# Mutating an antibody against a Ner DNA-binding domain

How does an antibody grip a helical surface where greasy leucines and a tyrosine lie among charged and polar side chains? It must cover the nonpolar atoms without leaving polar groups stranded away from water. The target here is a Ner winged helix-turn-helix DNA-binding domain-containing protein from Rhodobacterales.

Target: MQKEVALRENLKYRLRLLGHSFSSIAAELKINTGAVSNCCSGVIKSKRIQGAIAAKLGEDPAAIWPSRYADHPDQSQHENLQKEVQNNKAPGVP

Starting antibody Fv: VH: QVQLQQPGAEVVKPGASVRLSCKASGYTSTKIVFNWVKQRPGQGLEWIGNIVLFNGDTNHNEKFKSKATLTADTSSSTAYMQLSSLTSDDSAVYYCARLRIISGVFDYWGQGTTLTVSS VL: DVQMTQSPASLSVSVGETVTITCRASENAYDYVAWYQQKQGKSPQLLVYAASKLEAGVPSRFSGSGSGTQYSLKINSLQSEDFGSYYCQHDFLPLSTFGSGTKLEIK

This is the structural model for those sequences.
């Protein structure tokens, strides 16, 4: 499996676990779902799409796609944000 | 502060079935993926499979596909694993663990249930 | 399915020694490798994720490294509380695979 196709499938699965999809992200960005999928696999490169995906995952986009952000990735506290995204209470739970 | 609660021990007869439970508590939302791991005495860890709490989706290690049936109850944040046609090879500690979704690692583990398949 | 070949199976060492445990993946693991410690009678605990990132609260004498098919866990200046079993894990969702484990014993 090519590295970029493997990454796309992994991202797709992680998004689904967090209640998101390529189609829901595409809807928010007002683009077609194929553009989101193609961006994940490297067919196209879009900082806008990459940023939207990374935000849903609580990650720096340079951590997901280092070669697309060469030289100066923005370092943030990805671990703490990841825990906050996953550990949020279900609606209606005190 | 997430906790995974498992019963400490189960004793069952060969040929029977058993249902093991794992209850999540704390500030965890419905975004819980439960993983089940087998460890025979003095042996290593074997991943059995996982279940996604909010939609019931499962994935299995092929070795355990016919042995283990995974279910979950969203309202109680509880995962279940039913083990069928029990033999002495099924005697083991069974852990549940929560997936940290972004990194794919198991960050919280239950204390494990010791299953004894005996007379 | 990616298989994880872990070595050594066991190791007898003294406090203060430096230990390296290795895992070889049957194909490129893309740094989706974690390391766990399991003390006798206890649940496993996460040490390292994403091949080289140290879990919060884990002592800095632990480090992970590697890429592609070769990954290592290193313990510098072994302490008495470090004895137990160690497992690598390939965690490329949705599937997971553990290495066979390494038992670290007092010499």
């Amino acid at each position: 499996m090519q590295k970029e196709v493997a990454l796309r499938e992994n991202l797709k699965y992680r998004l689904r676990l967090l209640g998101h999809s390529f189609s829901s992200i595409a809807a928010e960005l007002k683009i077609n779902t194929g553009a989101v999928s193609n961006c994940c696999s490297g067919v196209i490169k879009s900082k806008r799409i990459q940023g939207a995906i990374a935000a849903k995952l609580g990650e720096d986009p340079a951590a997901i796609w280092p070669s697309r952000y060469a030289d100066h990735p923005d370092q943030s506290q990805h671990e703490n944000l990841q825990k906050e995204v996953q550990n949020n209470k279900a609606p209606g739970v005190p | 502060q997430v906790q995974l609660q498992q019963p400490g021990a189960e004793v069952v007869k060969p040929g029977a079935s058993v249902r093991l439970s794992c209850k999540a508590s704390g500030y965890t939302s419905t975004k819980i993926v439960f993983n089940w791991v087998k460890q025979r005495p003095g042996q290593g860890l074997e991943w059995i499979g996982n279940i996604v709490l909010f939609n019931g989706d499962t994935n299995h290690n092929e070795k355990f596909k016919s042995k283990a049936t995974l279910t979950a109850d969203t309202s109680s944040s509880t995962a279940y694993m039913q083990l069928s046609s029990l033999t002495s090879d099924d005697s083991a500690v069974y852990y549940c663990a929560r997936l940290r979704i972004i990194s794919g690692v198991f960050d919280y583990w239950g204390q494990g249930t010791t299953l004894t398949v005996s007379s | 399915d990616v298989q994880m070949t872990q070595s050594p199976a066991s190791l007898s060492v003294s406090v203060g020694e430096t230990v390296t445990i290795t895992c070889r993946a049957s194909e490129n693991a893309y740094d989706y490798v974690a390391w766990y410690q399991q003390k006798q009678g206890k649940s496993p605990q996460l040490l390292v994720y994403a091949a080289s990132k140290l879990e919060a609260g884990v002592p800095s004498r632990f480090s992970g490294s590697g890429s592609g098919t070769q990954y290592s866990l290193k313990i510098n200046s072994l302490q008495s509380e470090d004895f137990g079993s160690y497992y690598c894990q390939h965690d490329f969702l949705p599937l997971s695979t553990f290495g066979s484990g390494t038992k670290l014993e007092i010499k």

All structures and outcomes here come from computed predictions, not from measured affinities. Numbering is sequential along each chain. Antibody residues are marked VH or VL, and unmarked residues are the target's. Each design is made from, and compared with, the current lead, initially the starting antibody.

## VH Phe54→Tyr

What does adding a hydroxyl in CDR-H2 do? Predicted binding stays about the same. The phenylalanine packs against Leu17, whereas the tyrosine hydrogen-bonds to the Arg16 backbone, apparently an even trade. The mutation is not kept.

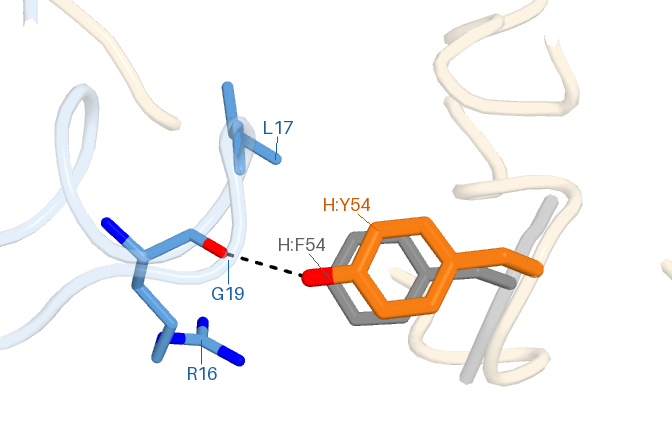
VH Phe54→Tyr near Arg16, Leu17 and Gly19, with the old side chain gray, the new one orange and target residues blue. In every panel, a dashed line is a polar contact in that particular model; a bond that most other predictions lack is treated as absent in the text.

## VL Tyr30→Trp

How does a larger ring fare in CDR-L1? It is expected to leave affinity essentially unchanged. Tyrosine hydrogen-bonds to the Met1 backbone and rests on Lys3; tryptophan instead covers Gln2, Lys3 and Ala6. Broader packing may offset the lost bond. The current lead stands.

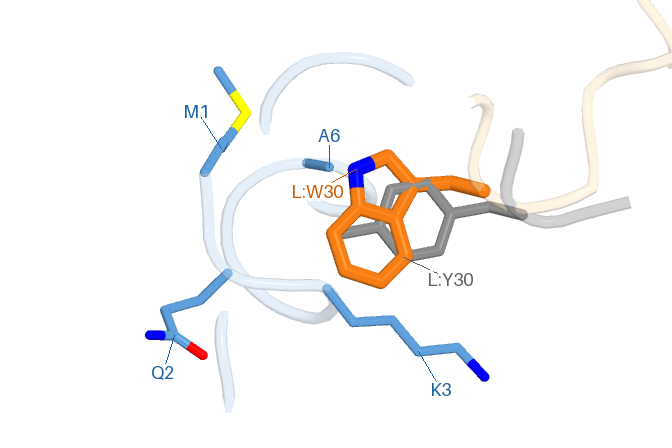
VL Tyr30→Trp beside Met1, Gln2, Lys3 and Ala6.

## VL Phe92→Gln

What happens when an amide replaces a CDR-L3 ring? The design is predicted to bind worse and is dropped. Phenylalanine lies against Ala6 and Asn10, while glutamine finds no lasting partner. Salt bridges appear elsewhere, from VL Asp31 to Lys3 and VL Asp91 to Arg14, but seemingly cannot make up for the ring's packing.

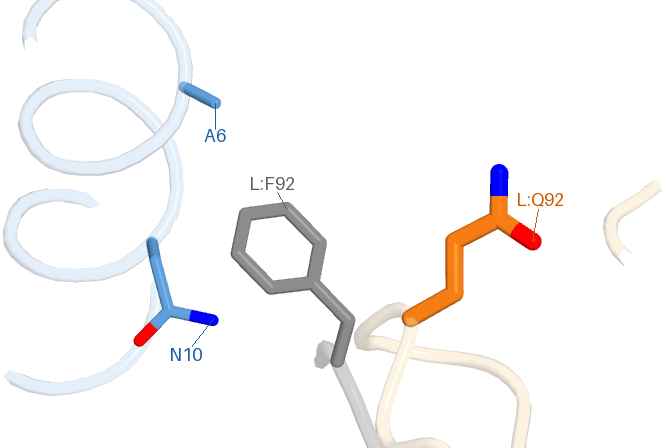
VL Phe92→Gln with Ala6 and Asn10.

## VH Ile101→Leu / VH Ile102→Phe / VL Leu93→Tyr

What comes of reshaping three hydrophobic side chains in the CDR3 loops? These mutations are expected to reduce affinity and are set aside. In the current lead, VH Ile101 packs against Arg14, Leu17, Leu18 and Gln86, VH Ile102 against Leu57 and Glu59, and VL Leu93 against Tyr13 and Arg14. The variant has no reliable modelled placement, so crowding by the new rings is only a guess.

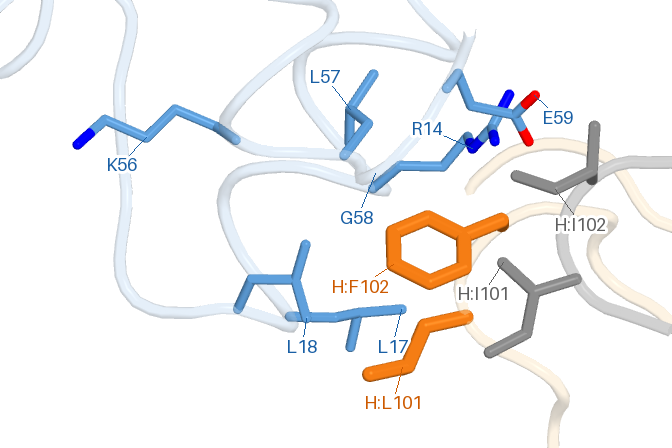
VH Ile101→Leu / VH Ile102→Phe amid Arg14, Leu17, Leu18, Leu57 and Glu59.

## VH Ile102→Leu / VL Leu93→Gly / VL Ser96→Tyr

And if a CDR-H3 isomer swap accompanies a redistribution of bulk in CDR-L3? This design is predicted to bind far better and becomes the current lead.

VH Leu102 retains the backbone hydrogen bond to Arg14 and the Glu59 contact, but leaves Leu57. VL Gly93 gives up the leucine's packing and only grazes Tyr13, while VL Tyr96 hydrogen-bonds to Tyr13, where serine had no stable contact. Elsewhere, VH Phe54 now packs against Leu18 and Gly19, and VH Val52 loosens from Leu17. The loops may settle more comfortably around the helix, though no single mutation can be credited.

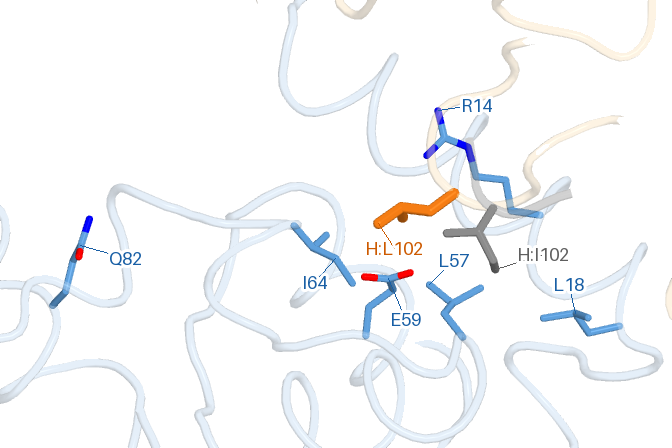
VH Ile102→Leu near Arg14, Leu57 and Glu59.

## VL Pro94→Ile

Does exchanging the CDR-L3 proline matter? Predicted affinity hardly moves. Both residues pack against Tyr13, but the antibody shifts: the VL Gly93 backbone gains hydrogen bonds to Asn10 and Arg14, while VH contacts with Leu17, Leu18 and Gly19 are lost. These changes may cancel. Proline stays.

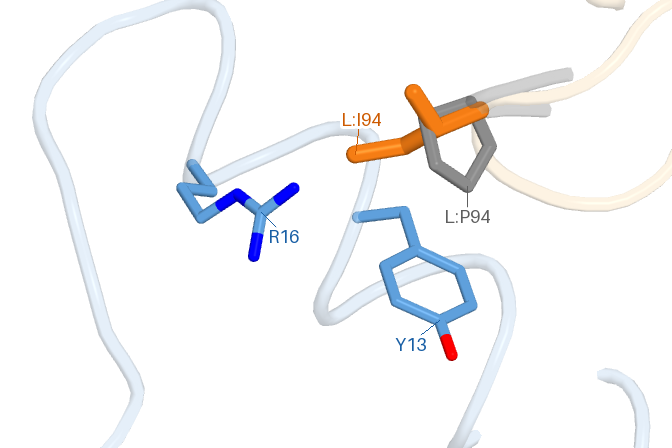
VL Pro94→Ile near Tyr13 and Arg16, with the old antibody laid onto the new pose.

## VH Phe54→Gly / VH Ser103→Lys / VL Phe92→Glu

What if two rings give way and two charges enter? The design is predicted to bind far worse and is discarded. No dependable pose emerges. The mutations remove the rings covering Leu18 and Gly19 on one side and Ala6, Glu9 and Asn10 on the other. They could also put VL Glu92 near Glu9, and VH Lys103 near Arg14, which the serine brushes. Lost packing and like-charge repulsion are both plausible causes.

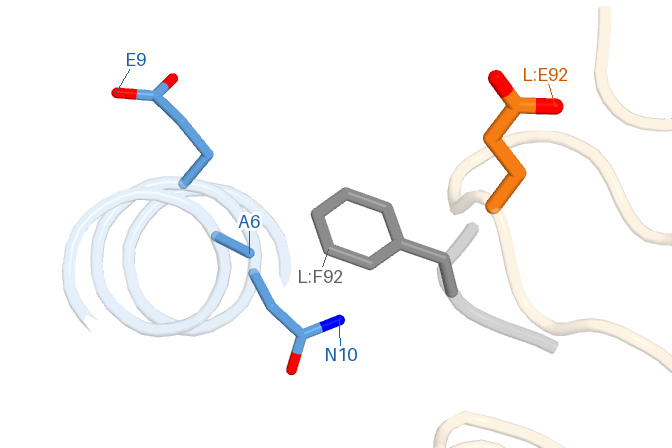
VL Phe92→Glu laid onto the earlier pose, beside Ala6, Glu9 and Asn10.

## VH Val52→Lys / VL Phe92→His / VL Gly93→Leu

How do a CDR-H2 charge and two CDR-L3 mutations combine? They are expected to reduce affinity sharply, so none is kept. VH Val52 and VL Gly93 make only glancing contact with Leu17 and Tyr13, respectively, and VL Phe92 covers Ala6, Glu9 and Asn10. Added polarity or bulk may suit these spots poorly, but the variant's placement is too uncertain to tell.

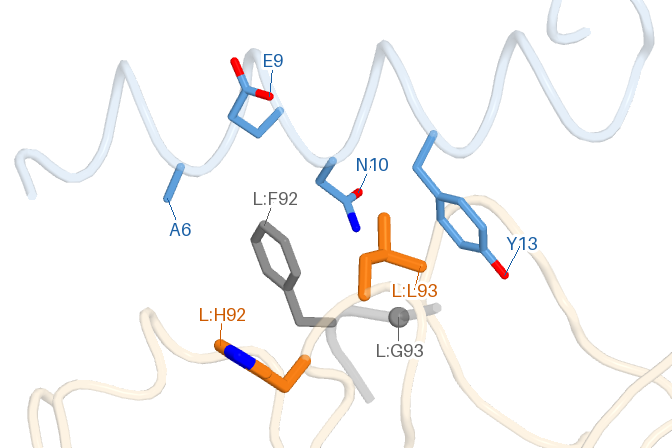
VL Phe92→His / VL Gly93→Leu laid onto the earlier pose, near Ala6, Glu9, Asn10 and Tyr13.

## VH Leu102→Lys

What does a positive charge do at this CDR-H3 position? It is expected to enhance affinity, making this design the current lead. Like leucine, lysine hydrogen-bonds to Arg14 through its backbone and packs against Glu59. As the pose shifts, it adds packing against Gly58 and a hydrogen bond to that residue's backbone. A long chain with a polar tip probably suits this acidic loop, although no salt bridge is modelled.

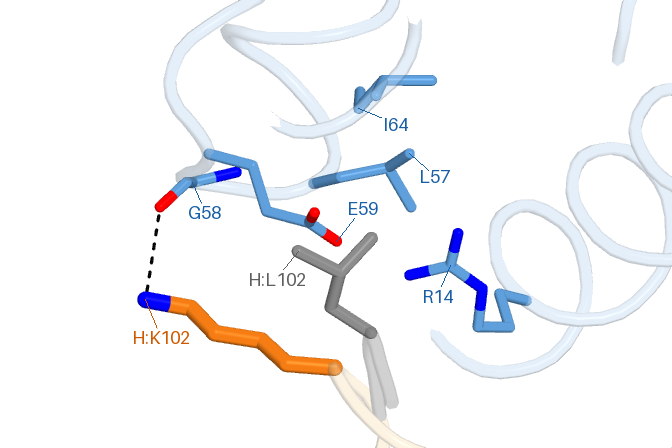
VH Leu102→Lys with Arg14, Leu57, Gly58 and Glu59.

## VL Asp31→Glu

Does lengthening a CDR-L1 acid change anything? The design is predicted to bind about as well. Either side chain merely skims Lys3, so the extra reach yields no firm pairing. Aspartate remains.

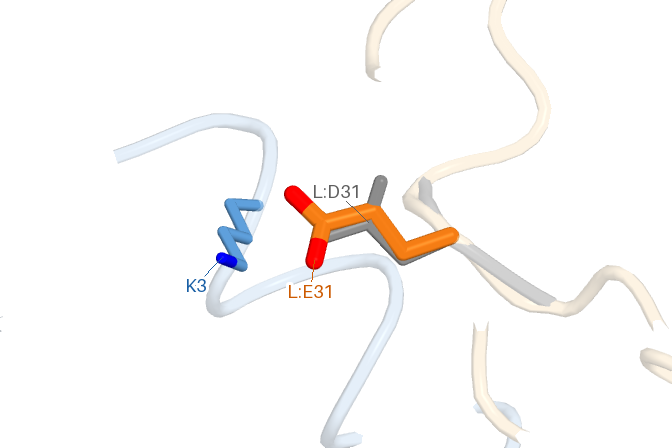
VL Asp31→Glu near Lys3, with the old antibody laid onto the new pose.

## VH Val33→Thr

What about swapping a methyl for a hydroxyl in CDR-H1? Expected affinity is much the same. Valine packs against Leu17 and threonine scarcely reaches it, suggesting that this contact contributes little. The current lead keeps valine.

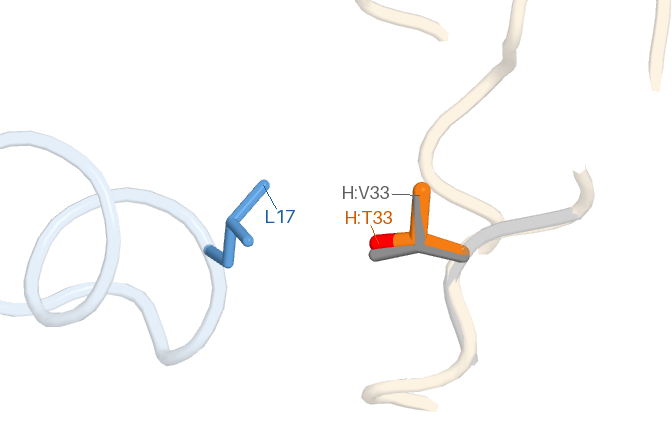
VH Val33→Thr near Leu17, with the old antibody laid onto the new pose.

## VH Ile101→Tyr

How does an aromatic side chain fare here in CDR-H3? The design is predicted to bind worse, and isoleucine stays. Isoleucine nestles against Arg14, Leu17 and Leu18. Tyrosine keeps both leucine contacts and has a backbone hydrogen bond to Arg14, but no longer packs against it. A flat ring may fit less snugly, even though VH Leu99 gains contact with Leu17.

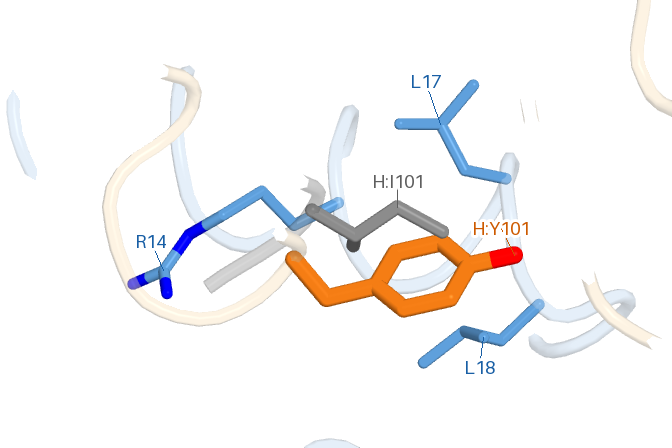
VH Ile101→Tyr among Arg14, Leu17 and Leu18.

## VL Tyr96→Phe

What follows from removing this CDR-L3 hydroxyl? There is no clear change in predicted binding. The hydrogen bond to Tyr13 disappears and phenylalanine makes only faint contact, so that bond appears dispensable. Tyrosine is retained.

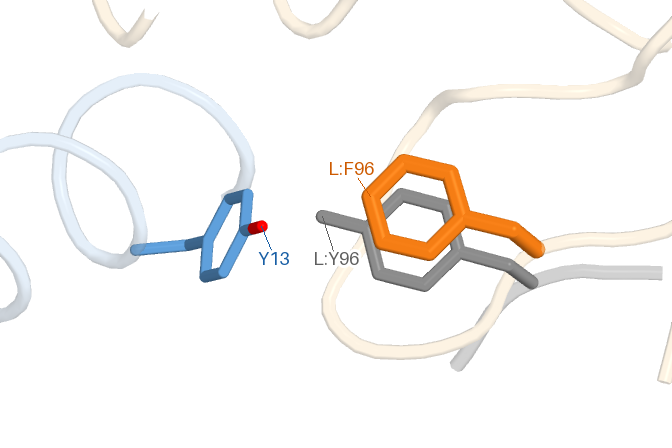
VL Tyr96→Phe beside Tyr13.

## VL Tyr30→Phe / VL Tyr32→Gln / VL Gly93→Arg

What do these three light-chain mutations do together? A large loss of affinity is expected, and the current lead holds. Beforehand, VL Tyr30 covers Gln2, Lys3 and Ala6, VL Tyr32 lies against Asn10, and VL Gly93 sits by Tyr13. Losing the ring on Asn10 or inserting a bulky arginine could be responsible, but no trustworthy pose exists to separate them.

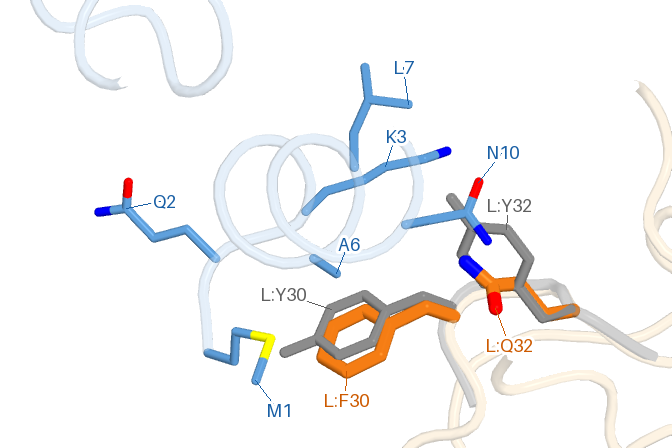
VL Tyr30→Phe / VL Tyr32→Gln laid onto the earlier pose, near Gln2, Lys3, Ala6 and Asn10.

## VH Leu99→Met / VH Lys102→Ile / VL Tyr32→Asn

How do two CDR-H3 mutations fare alongside a CDR-L1 amide? The design is predicted to bind much worse and is not carried forward. VH Leu99 only borders Tyr13 and Leu17, but the other mutations remove the lysine that bonds to Gly58 and the ring on Asn10. Those losses may add up, though the model cannot place this variant with confidence.

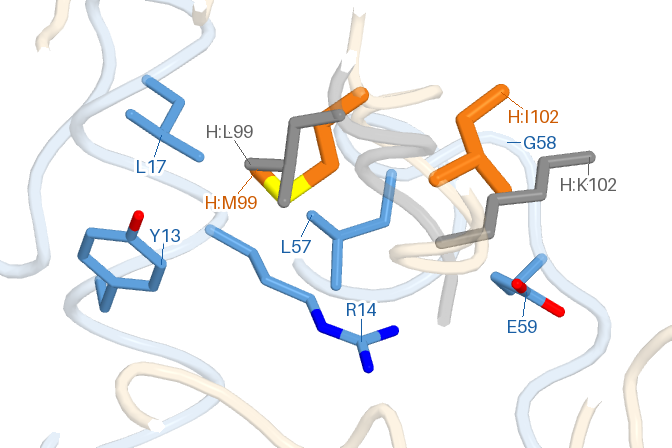
VH Leu99→Met / VH Lys102→Ile near Tyr13, Leu17, Gly58 and Glu59.

## The resulting antibody

The best design overall carries VH Ile102→Lys / VL Leu93→Gly / VL Ser96→Tyr. It has a confidently modelled interface and is predicted to bind far better than the starting antibody.

Final sequence: VH: QVQLQQPGAEVVKPGASVRLSCKASGYTSTKIVFNWVKQRPGQGLEWIGNIVLFNGDTNHNEKFKSKATLTADTSSSTAYMQLSSLTSDDSAVYYCARLRIKSGVFDYWGQGTTLTVSS VL: DVQMTQSPASLSVSVGETVTITCRASENAYDYVAWYQQKQGKSPQLLVYAASKLEAGVPSRFSGSGSGTQYSLKINSLQSEDFGSYYCQHDFGPLYTFGSGTKLEIK

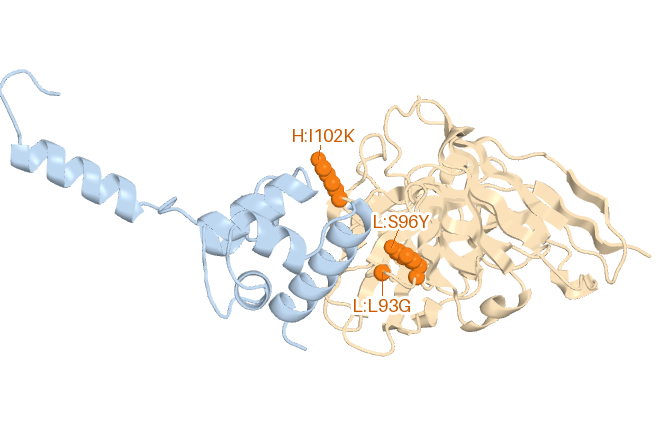
The whole final complex, with the target pale blue, the antibody pale orange and side chains that differ from the start as orange spheres.

## What this target wants

The predictions favor compact, branched isoleucine at VH 101 against Arg14, Leu17 and Leu18, and lysine at VH 102 reaching Gly58 and Glu59. They favor phenylalanine at VL 92 over Ala6, Glu9 and Asn10. Aromatic rings at VH 54, VL 30 and VL 32 complete the packing, though their individual importance is less certain. Near Tyr13, glycine at VL 93 with a ring at VL 96 belongs to the favored combination, and that ring needs no hydroxyl.

Conservative mutations at VL 31 and VH 33 make little predicted difference. The predictions disfavor tyrosine at VH 101, glutamine at VL 92, and combinations that replace contacting rings with polar or charged side chains.